Target: VRR-NUC domain-containing protein from Gemmiger sp.

Target sequence: MPELKTLHFDLSKETGHQQAVIAWAAQPTVRHRWPELALLYHVENERQCTAAQGAARKRMGVKKGVPDLCLPVQRGGYAGLYLEMKRPGGHVREEQHWWLEHLDMQGYCTAVCYGWEQARDRLIAYMEMDREREH

Starting minibinder sequence: QSELFKVFRRFMASEAAQTYLNASEKIAIIKRLKELSKAGDRKKIDKLLKKVEKKGAKANASGGKPFNISEADLQ

Modelled complex:
Amino acid sequence: MPELKTLHFDLSKETGHQQAVIAWAAQPTVRHRWPELALLYHVENERQCTAAQGAARKRMGVKKGVPDLCLPVQRGGYAGLYLEMKRPGGHVREEQHWWLEHLDMQGYCTAVCYGWEQARDRLIAYMEMDREREH
Amino acid sequence: QSELFKVFRRFMASEAAQTYLNASEKIAIIKRLKELSKAGDRKKIDKLLKKVEKKGAKANASGGKPFNISEADLQ
């Protein structure tokens, strides 16, 4: 596996870990091995903002607790993968549990990842499952 | 293929796959499950999945550290 330089990621923070896994998934060697990682994206969710900004984001459909990352790639009979990012030592909020449970019920693979390496490892395992082929 | 996907889903839903196994171990187990599925060896598939589930449940119940899946476990 290619090693990721951690030069610009604040790994004391959840956002730094999220940035690290996104950077890992964008590496050319990783992308050549698993081209569909190009579809990995951040789902807009909670953040600190003014009341006016929050109202505007809500009007655009932003929801509390939606998992941080989505890979809309079918593998192993799953419709896709959702990941909730946490820094080591973080905790999962009630809204996040609700989303993870309900996405699981809809046939999505889900995980809570404490640190970017757990997210990387989950993505690798997911991509190693077979695609569904019906043709 | 439908049976293979059920096997994958059982593995990916396990506590071991969610929390305790590293990438190398997950890849090895997935590869082994593919091999056993192609061979039609349902007994070995069930044995491997039960072992993974048992080790993951034990680790989770103890609040313990990640555990390893050995080459013997994959047989």

All structures and effects on binding here are computed, so they are plausible guesses rather than measurements.

## Mutant 1: F5Y/K34E

For the F5Y/K34E mutant, predicted affinity falls relative to the starting sequence. In the parent, binder F5 on helix 1 rests against target loop residues G76, G77 and E132. Binder K34 on helix 3 hydrogen-bonds to the backbone of target E128 and forms a salt bridge with target D130. The mutant has no reliable pose. Glutamate probably repels target D130, but the added tyrosine hydroxyl could also contribute.

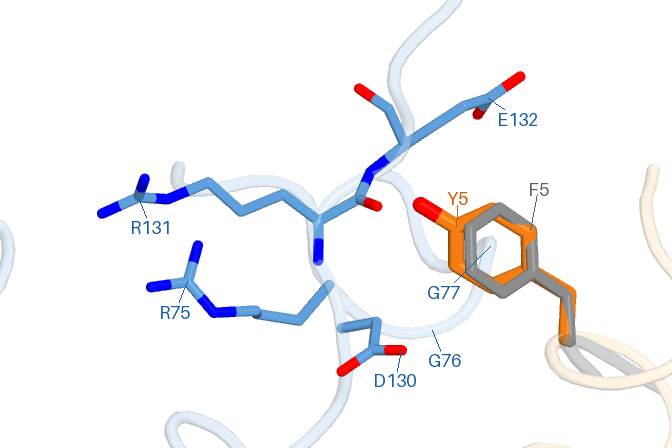
Binder F5Y laid onto the parent pose, with the old side chain gray, the new one orange, and target residues including G76, G77 and E132 blue. Throughout, dashed lines are the polar contacts of just the one model drawn; the discussion ignores those that don't recur across predictions.

## Mutant 2: Q1Y/A17K

With Q1Y/A17K applied, binding is predicted to weaken. Binder Q1 only grazes target E132 and R133, and binder A17 on helix 2 lies just within reach of target R122. Neither replacement can be placed with confidence. A lysine near that arginine may bring charge repulsion, though such light contacts explain little.

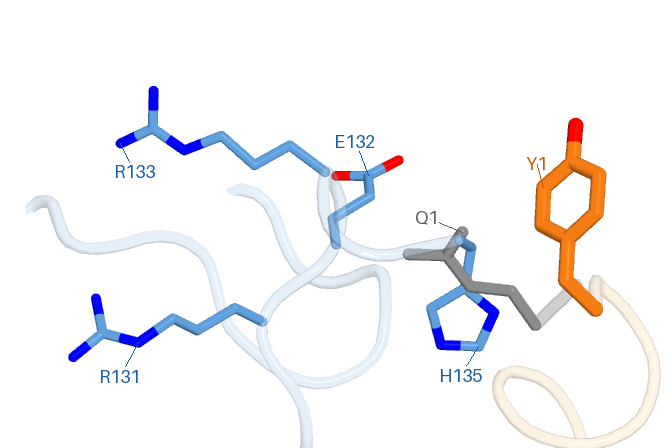
Binder Q1Y with target R131, E132, R133 and H135.

## Mutant 3: Q18R/N22M

The computed verdict on Q18R/N22M is worse binding. In the parent, binder Q18 brushes target T110 and R122, while binder N22 makes marginal contact with target D121. The new contacts are uncertain. This mutant also adds positive charge near target R122, a possible cost that cannot be separated from the loss of the polar asparagine in the binder's loop.

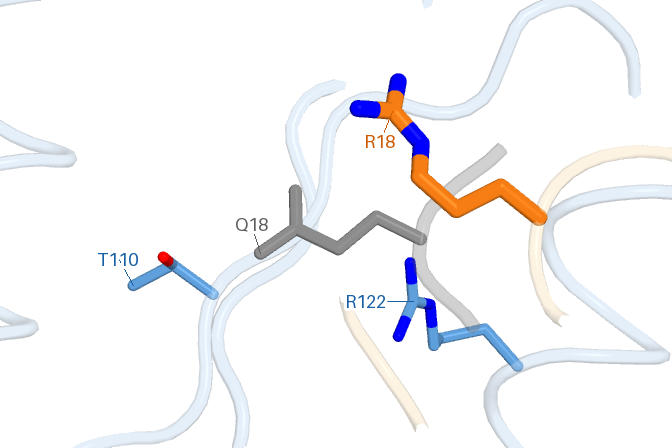
Binder Q18R with target T110 and R122.

## Mutant 4: M12Y/I30V

On a quick pass, M12Y/I30V seems to hurt predicted binding. Binder M12 nestles among target Y78, C109, R122, A125 and M129, and its backbone hydrogen-bonds to that arginine. Binder I30 covers target A125, E128 and M129. No dependable pose emerges for the mutant. A rigid tyrosine may fit this largely nonpolar patch less well than flexible methionine, and the shorter valine may leave a gap.

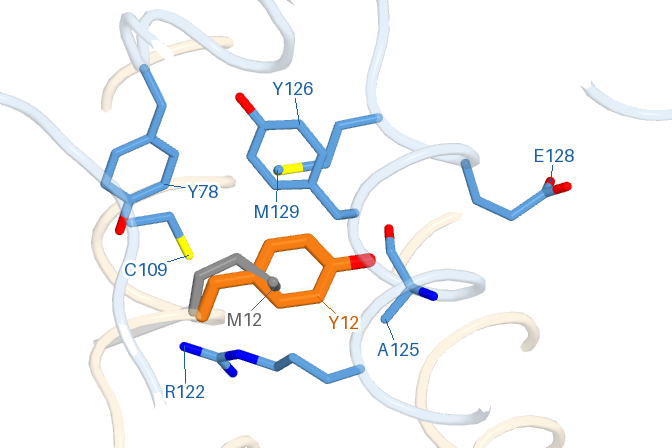
Binder M12Y laid onto the parent pose, with target Y78, C109, R122, A125 and M129.

## Mutant 5: F5L/R9K

Within the binder, the F5L/R9K change decreases modelled affinity. Binder R9 lies against target Y78 and hydrogen-bonds to the backbone of target G77, on the same loop that binder F5 covers. The mutant's placement is unresolved. Leucine lacks the flat ring that suits exposed glycines, and lysine keeps the charge but loses arginine's planar tip, so either edit could loosen this contact.

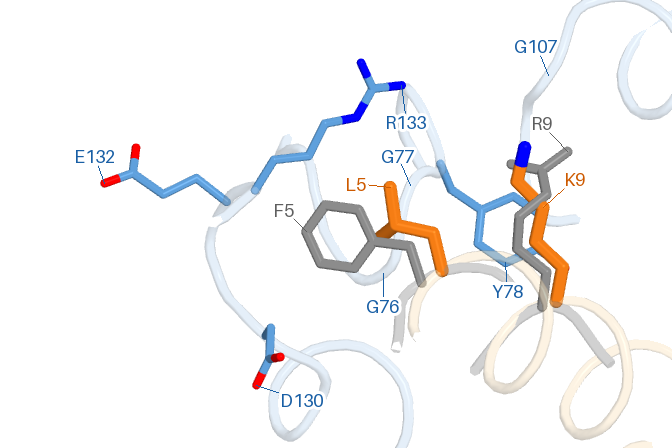
Binder F5L/R9K with target G76, G77, Y78 and E132.

## Mutant 6: F5V/M12F

For F5V/M12F, expected affinity drops below that of the parent sequence, still the starting design. The edits affect binder F5's contact with target G76, G77 and E132 and binder M12's seat around target Y78 and M129. No trustworthy arrangement replaces them. Valine may be too short and is less favorable in a helix, while phenylalanine, like tyrosine, may be too bulky at binder position 12.

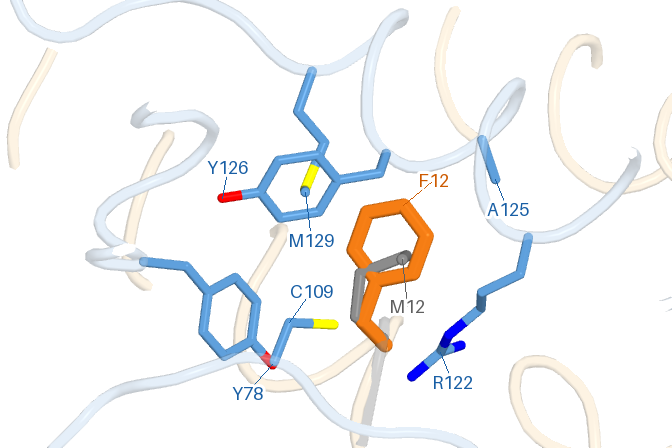
Binder M12F laid onto the parent pose, with target Y78, C109, A125, Y126 and M129.

## Mutant 7: Q1M/K34R

With Q1M/K34R applied, predicted binding is greatly enhanced. Binder R34 keeps the lysine's hydrogen bond to the target E128 backbone and its salt bridge with target D130, and now also packs against that aspartate. Binder M1 makes no lasting contact, where Q1 skimmed target E132 and R133. Elsewhere, binder M12 gains contact with target Y126, and binder F8 loses contact with target G76.

Arginine's broad guanidinium group is well suited to engaging a carbonyl and a carboxylate together. That makes K34R the likelier cause, although it is not tested alone. Both edits enter the parent sequence.

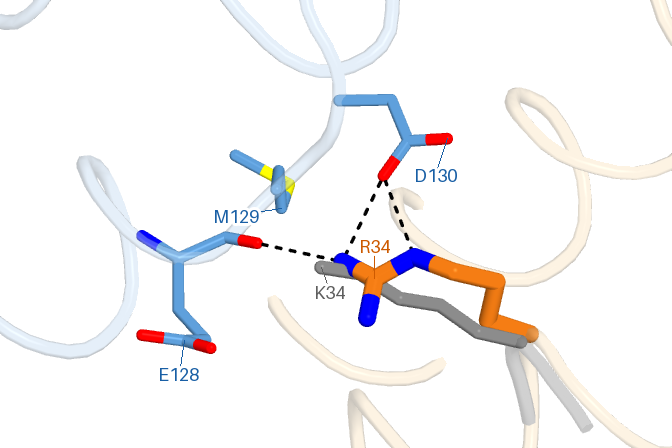
Binder K34R with target E128, M129 and D130.

## Mutant 8: F8I/R9Q

The predicted verdict on F8I/R9Q is much worse binding than the new parent's. Binder F8 leans on target M129 and D130, and binder R9 on target Y78, but neither replacement has a reliable position. Branched isoleucine may cover less surface than the ring it replaces. Glutamine shortens the neighboring side chain and removes its charge, and the two effects cannot be separated.

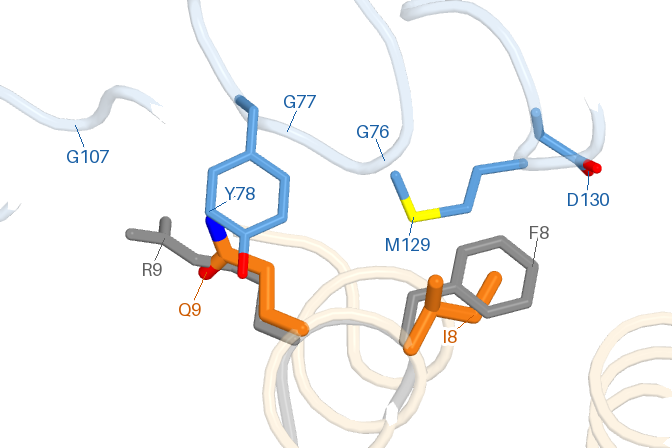
Binder F8I/R9Q laid onto the parent pose, with target G76, Y78, M129 and D130.

## Mutant 9: R9Q/E25Q

At a glance, R9Q/E25Q seems to hurt modelled binding badly. Binder R9 touches target Y78 in the parent, whereas binder E25 on helix 3 has no persistent target contact. The mutant's pose is uncertain. Losing arginine's contact or altering charge interactions within the binder could matter, but the contacts do not explain so large a drop.

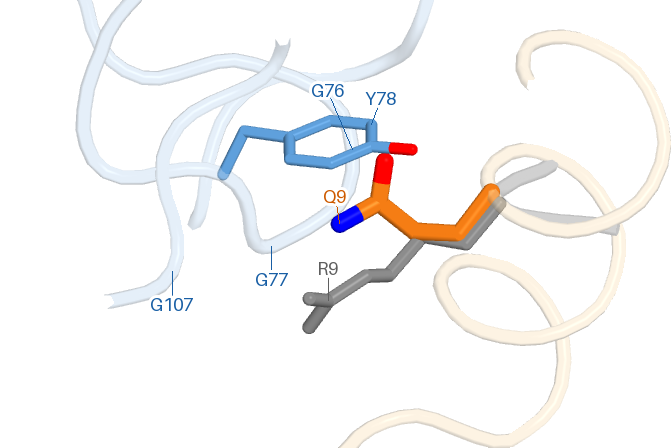
Binder R9Q laid onto the parent pose, with target G76, G77, Y78 and G107.

## Mutant 10: F8L/R9Q

Within the binder, F8L/R9Q sharply decreases predicted affinity. The parent's contacts, binder F8 with target M129 and D130 and binder R9 with target Y78, give way to an unresolved interface. Results with both leucine and isoleucine fit a preference for an aromatic ring at binder position 8. Both come with R9Q, however, so that inference is tentative.

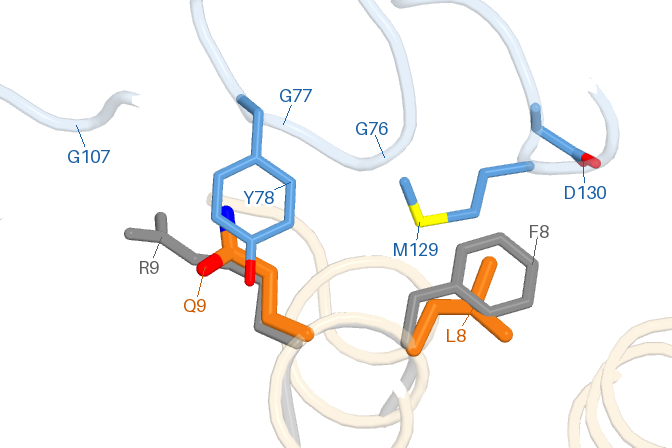
Binder F8L/R9Q laid onto the parent pose, with target G76, Y78, M129 and D130.

## Mutant 11: R9Q/K26L

For the R9Q/K26L mutant, computed affinity rises relative to the parent sequence. Binder Q9 stays against target Y78 and adds a hydrogen bond to the target G76 backbone. Binder L26 keeps the lysine's contact with target A125 and extends to target D121. The backbones of binder A17 and A23 gain hydrogen bonds to target R122 and D121, respectively, and binder Q18 bonds to the target T110 backbone. Binder M12 gives up its packing against target R122 and Y126.

Leucine may seat helix 3 more snugly over the target's small A125, helping the nearby hydrogen bonds form. Since R9Q also appears in three much poorer mutants, its value seems to depend on the accompanying edit. Both edits are carried forward.

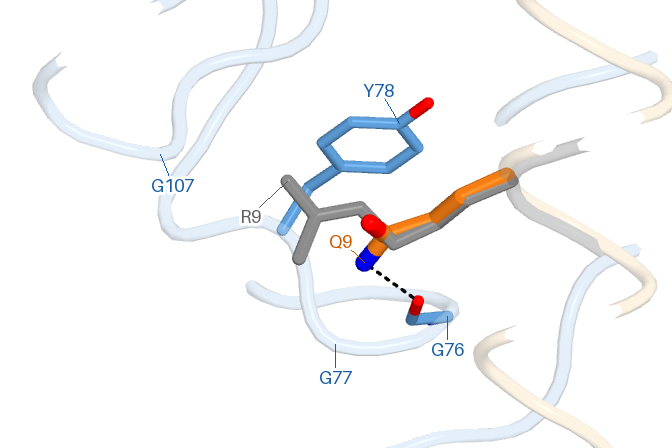
Binder R9Q with target G76, G77, Y78 and G107.

## Mutant 12: F5Y/Q9M

With F5Y/Q9M applied, binding is expected to be greatly reduced. In the parent, binder F5 spans target G76, G77, D130 and E132, while binder Q9 bonds to the target G76 backbone and touches target Y78. The mutant cannot be placed reliably. Methionine cannot donate glutamine's side-chain hydrogen bond, and the tyrosine hydroxyl may be hard to accommodate between the target loops.

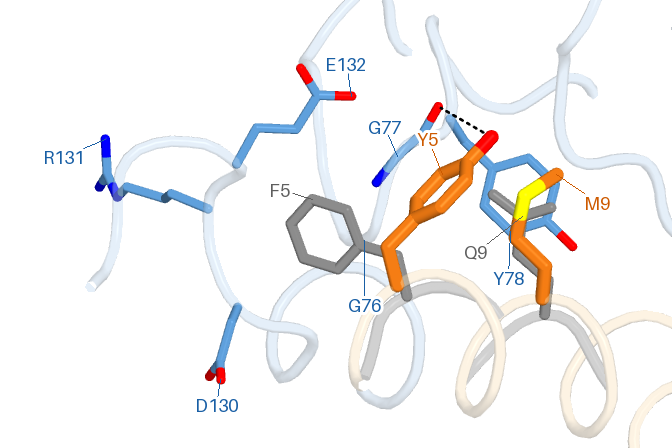
Binder F5Y/Q9M with target G76, G77, Y78, D130 and E132.

## Mutant 13: A23D/L26I

The modelled verdict on A23D/L26I is far weaker binding. Binder A23 sits against target D121 and I124, with its backbone bonded to the aspartate, and binder L26 meets target D121 and A125. The new geometry is unclear. An aspartate at binder position 23 probably repels target D121, and isoleucine's branch near the backbone may also spoil the fit.

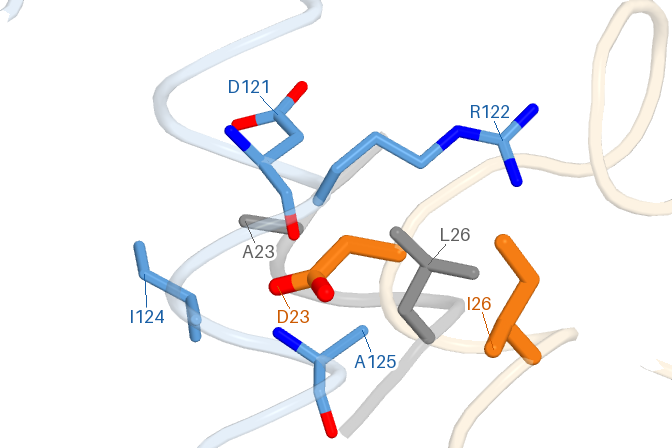
Binder A23D/L26I with target D121, R122, I124 and A125.

## Mutant 14: M12L/L26Q

A quick look at M12L/L26Q suggests a large loss in predicted binding. Binder M12 contacts target Y78, C109, A125 and M129, and binder L26 shares the contact with target A125. No convincing pose is found after the edits. Leucine may lack methionine's reach, while glutamine brings a polar amide to the same nonpolar center.

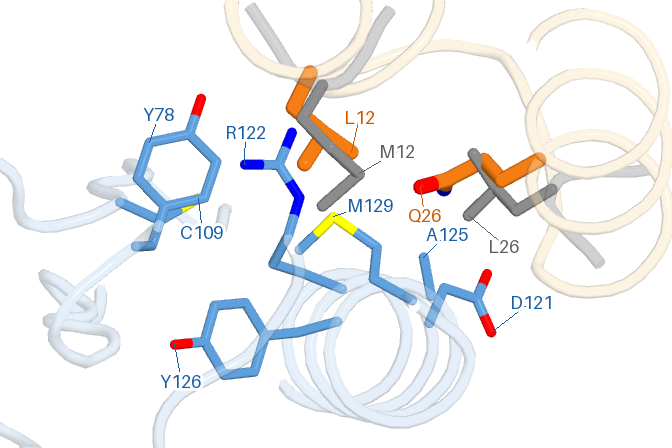
Binder M12L/L26Q with target Y78, C109, D121, A125 and M129.

## Mutant 15: A17Y/A23H

Within the binder, the A17Y/A23H change greatly decreases computed affinity. Both alanines hydrogen-bond through their backbones, binder A17 to target R122 and binder A23 to target D121. Where the new rings would sit is uncertain. Backbone bonds require a close approach, so either bulky side chain could hold the binder away from the target helix.

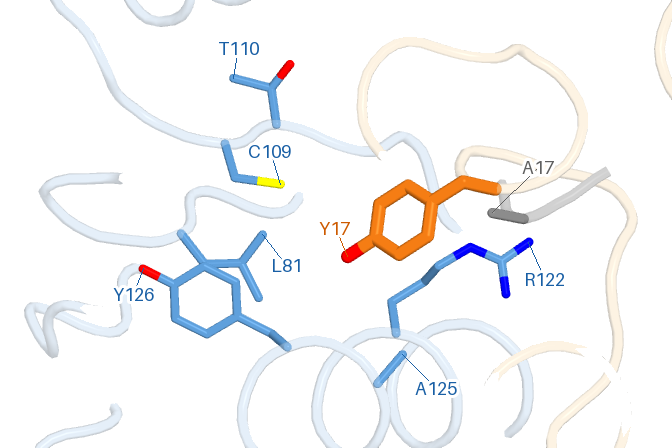
Binder A17Y with target L81, C109, T110, R122, A125 and Y126.

## Mutant 16: F5Q/Q9V

For F5Q/Q9V, predicted affinity falls far below the parent's. The edits remove the binder F5 ring from target G76, G77, D130 and E132, along with the binder Q9 amide that bonds to the target G76 backbone. The resulting interface is poorly defined. Glutamine probably covers the loops less well than a ring, and valine offers no side-chain hydrogen bond.

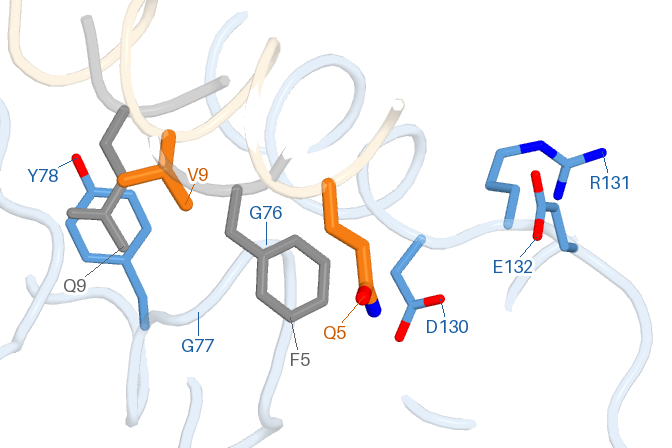
Binder F5Q/Q9V with target G76, G77, Y78, D130 and E132.

## Mutant 17: Q9R/E15S

With Q9R/E15S applied, modelled binding is reduced. The restored binder R9 still rests on target Y78 but lacks glutamine's hydrogen bond to the target G76 backbone. Binder position 15 has no sustained target contact as either glutamate or serine. The missing bond is the simplest explanation in this L26 background, though serine could also destabilize helix 2. The parent sequence is kept.

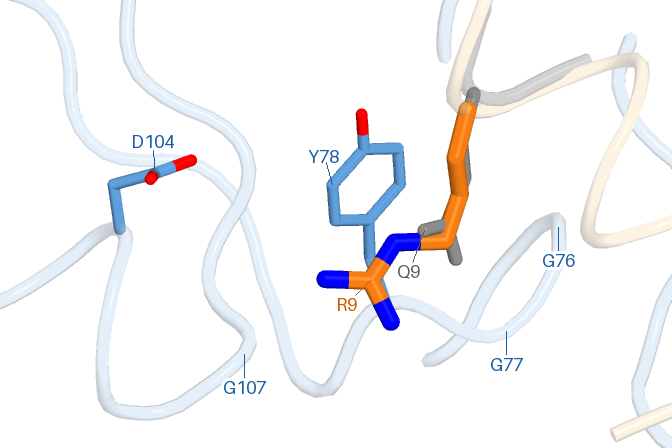
Binder Q9R with target G76, G77, Y78, D104 and G107.

## Overall best

The best design is mutant 11, which carries Q1M/R9Q/K26L/K34R relative to the start. It is predicted to bind far better than the starting design, and its interface is modelled with confidence.

Final sequence: MSELFKVFQRFMASEAAQTYLNASELIAIIKRLRELSKAGDRKKIDKLLKKVEKKGAKANASGGKPFNISEADLQ

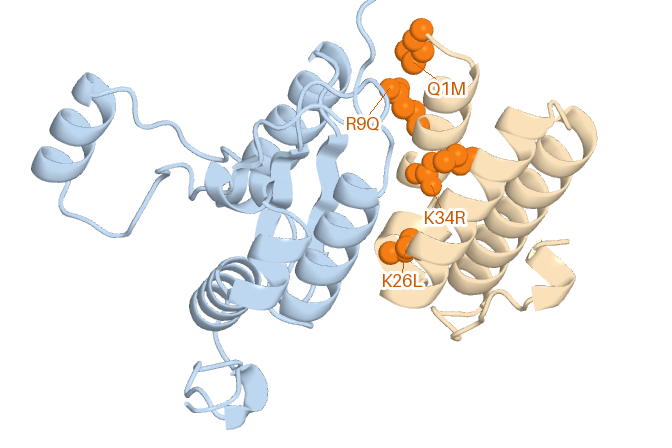
The whole final complex, with the target pale blue, the binder pale orange, and the Q1M/R9Q/K26L/K34R side chains as orange spheres.

## What the predictions favor

Every mutant pairs two edits, so preferences at single positions are inferences. At the center, the predictions favor nonpolar side chains around target A125. Flexible binder M12 reaches target Y78, C109, A125 and M129, while binder L26, I27 and I30 line the target helix from D121 to E128.

At the target loops, they favor flat rings and hydrogen-bond donors. Binder F5 covers target G76, G77, D130 and E132, and binder F8 covers target M129 and D130. Arginine at binder position 34 engages target D130 and the E128 backbone. Glutamine at binder position 9 reaches the target G76 backbone, but comes out ahead only alongside binder L26.

Where the chains approach closely, they favor alanine at binder positions 17 and 23, whose backbones bond to target R122 and D121. Neutral binder Q18 adds a bond to the target T110 backbone.

The predictions argue against acidic residues facing target D121 or D130, added positive charge near target R122, and bulky rings at binder positions 12, 17 and 23. Even conservative replacements of binder F5, F8, M12, L26 and I30 appear only in mutants predicted to bind more weakly, so these side chains are best kept.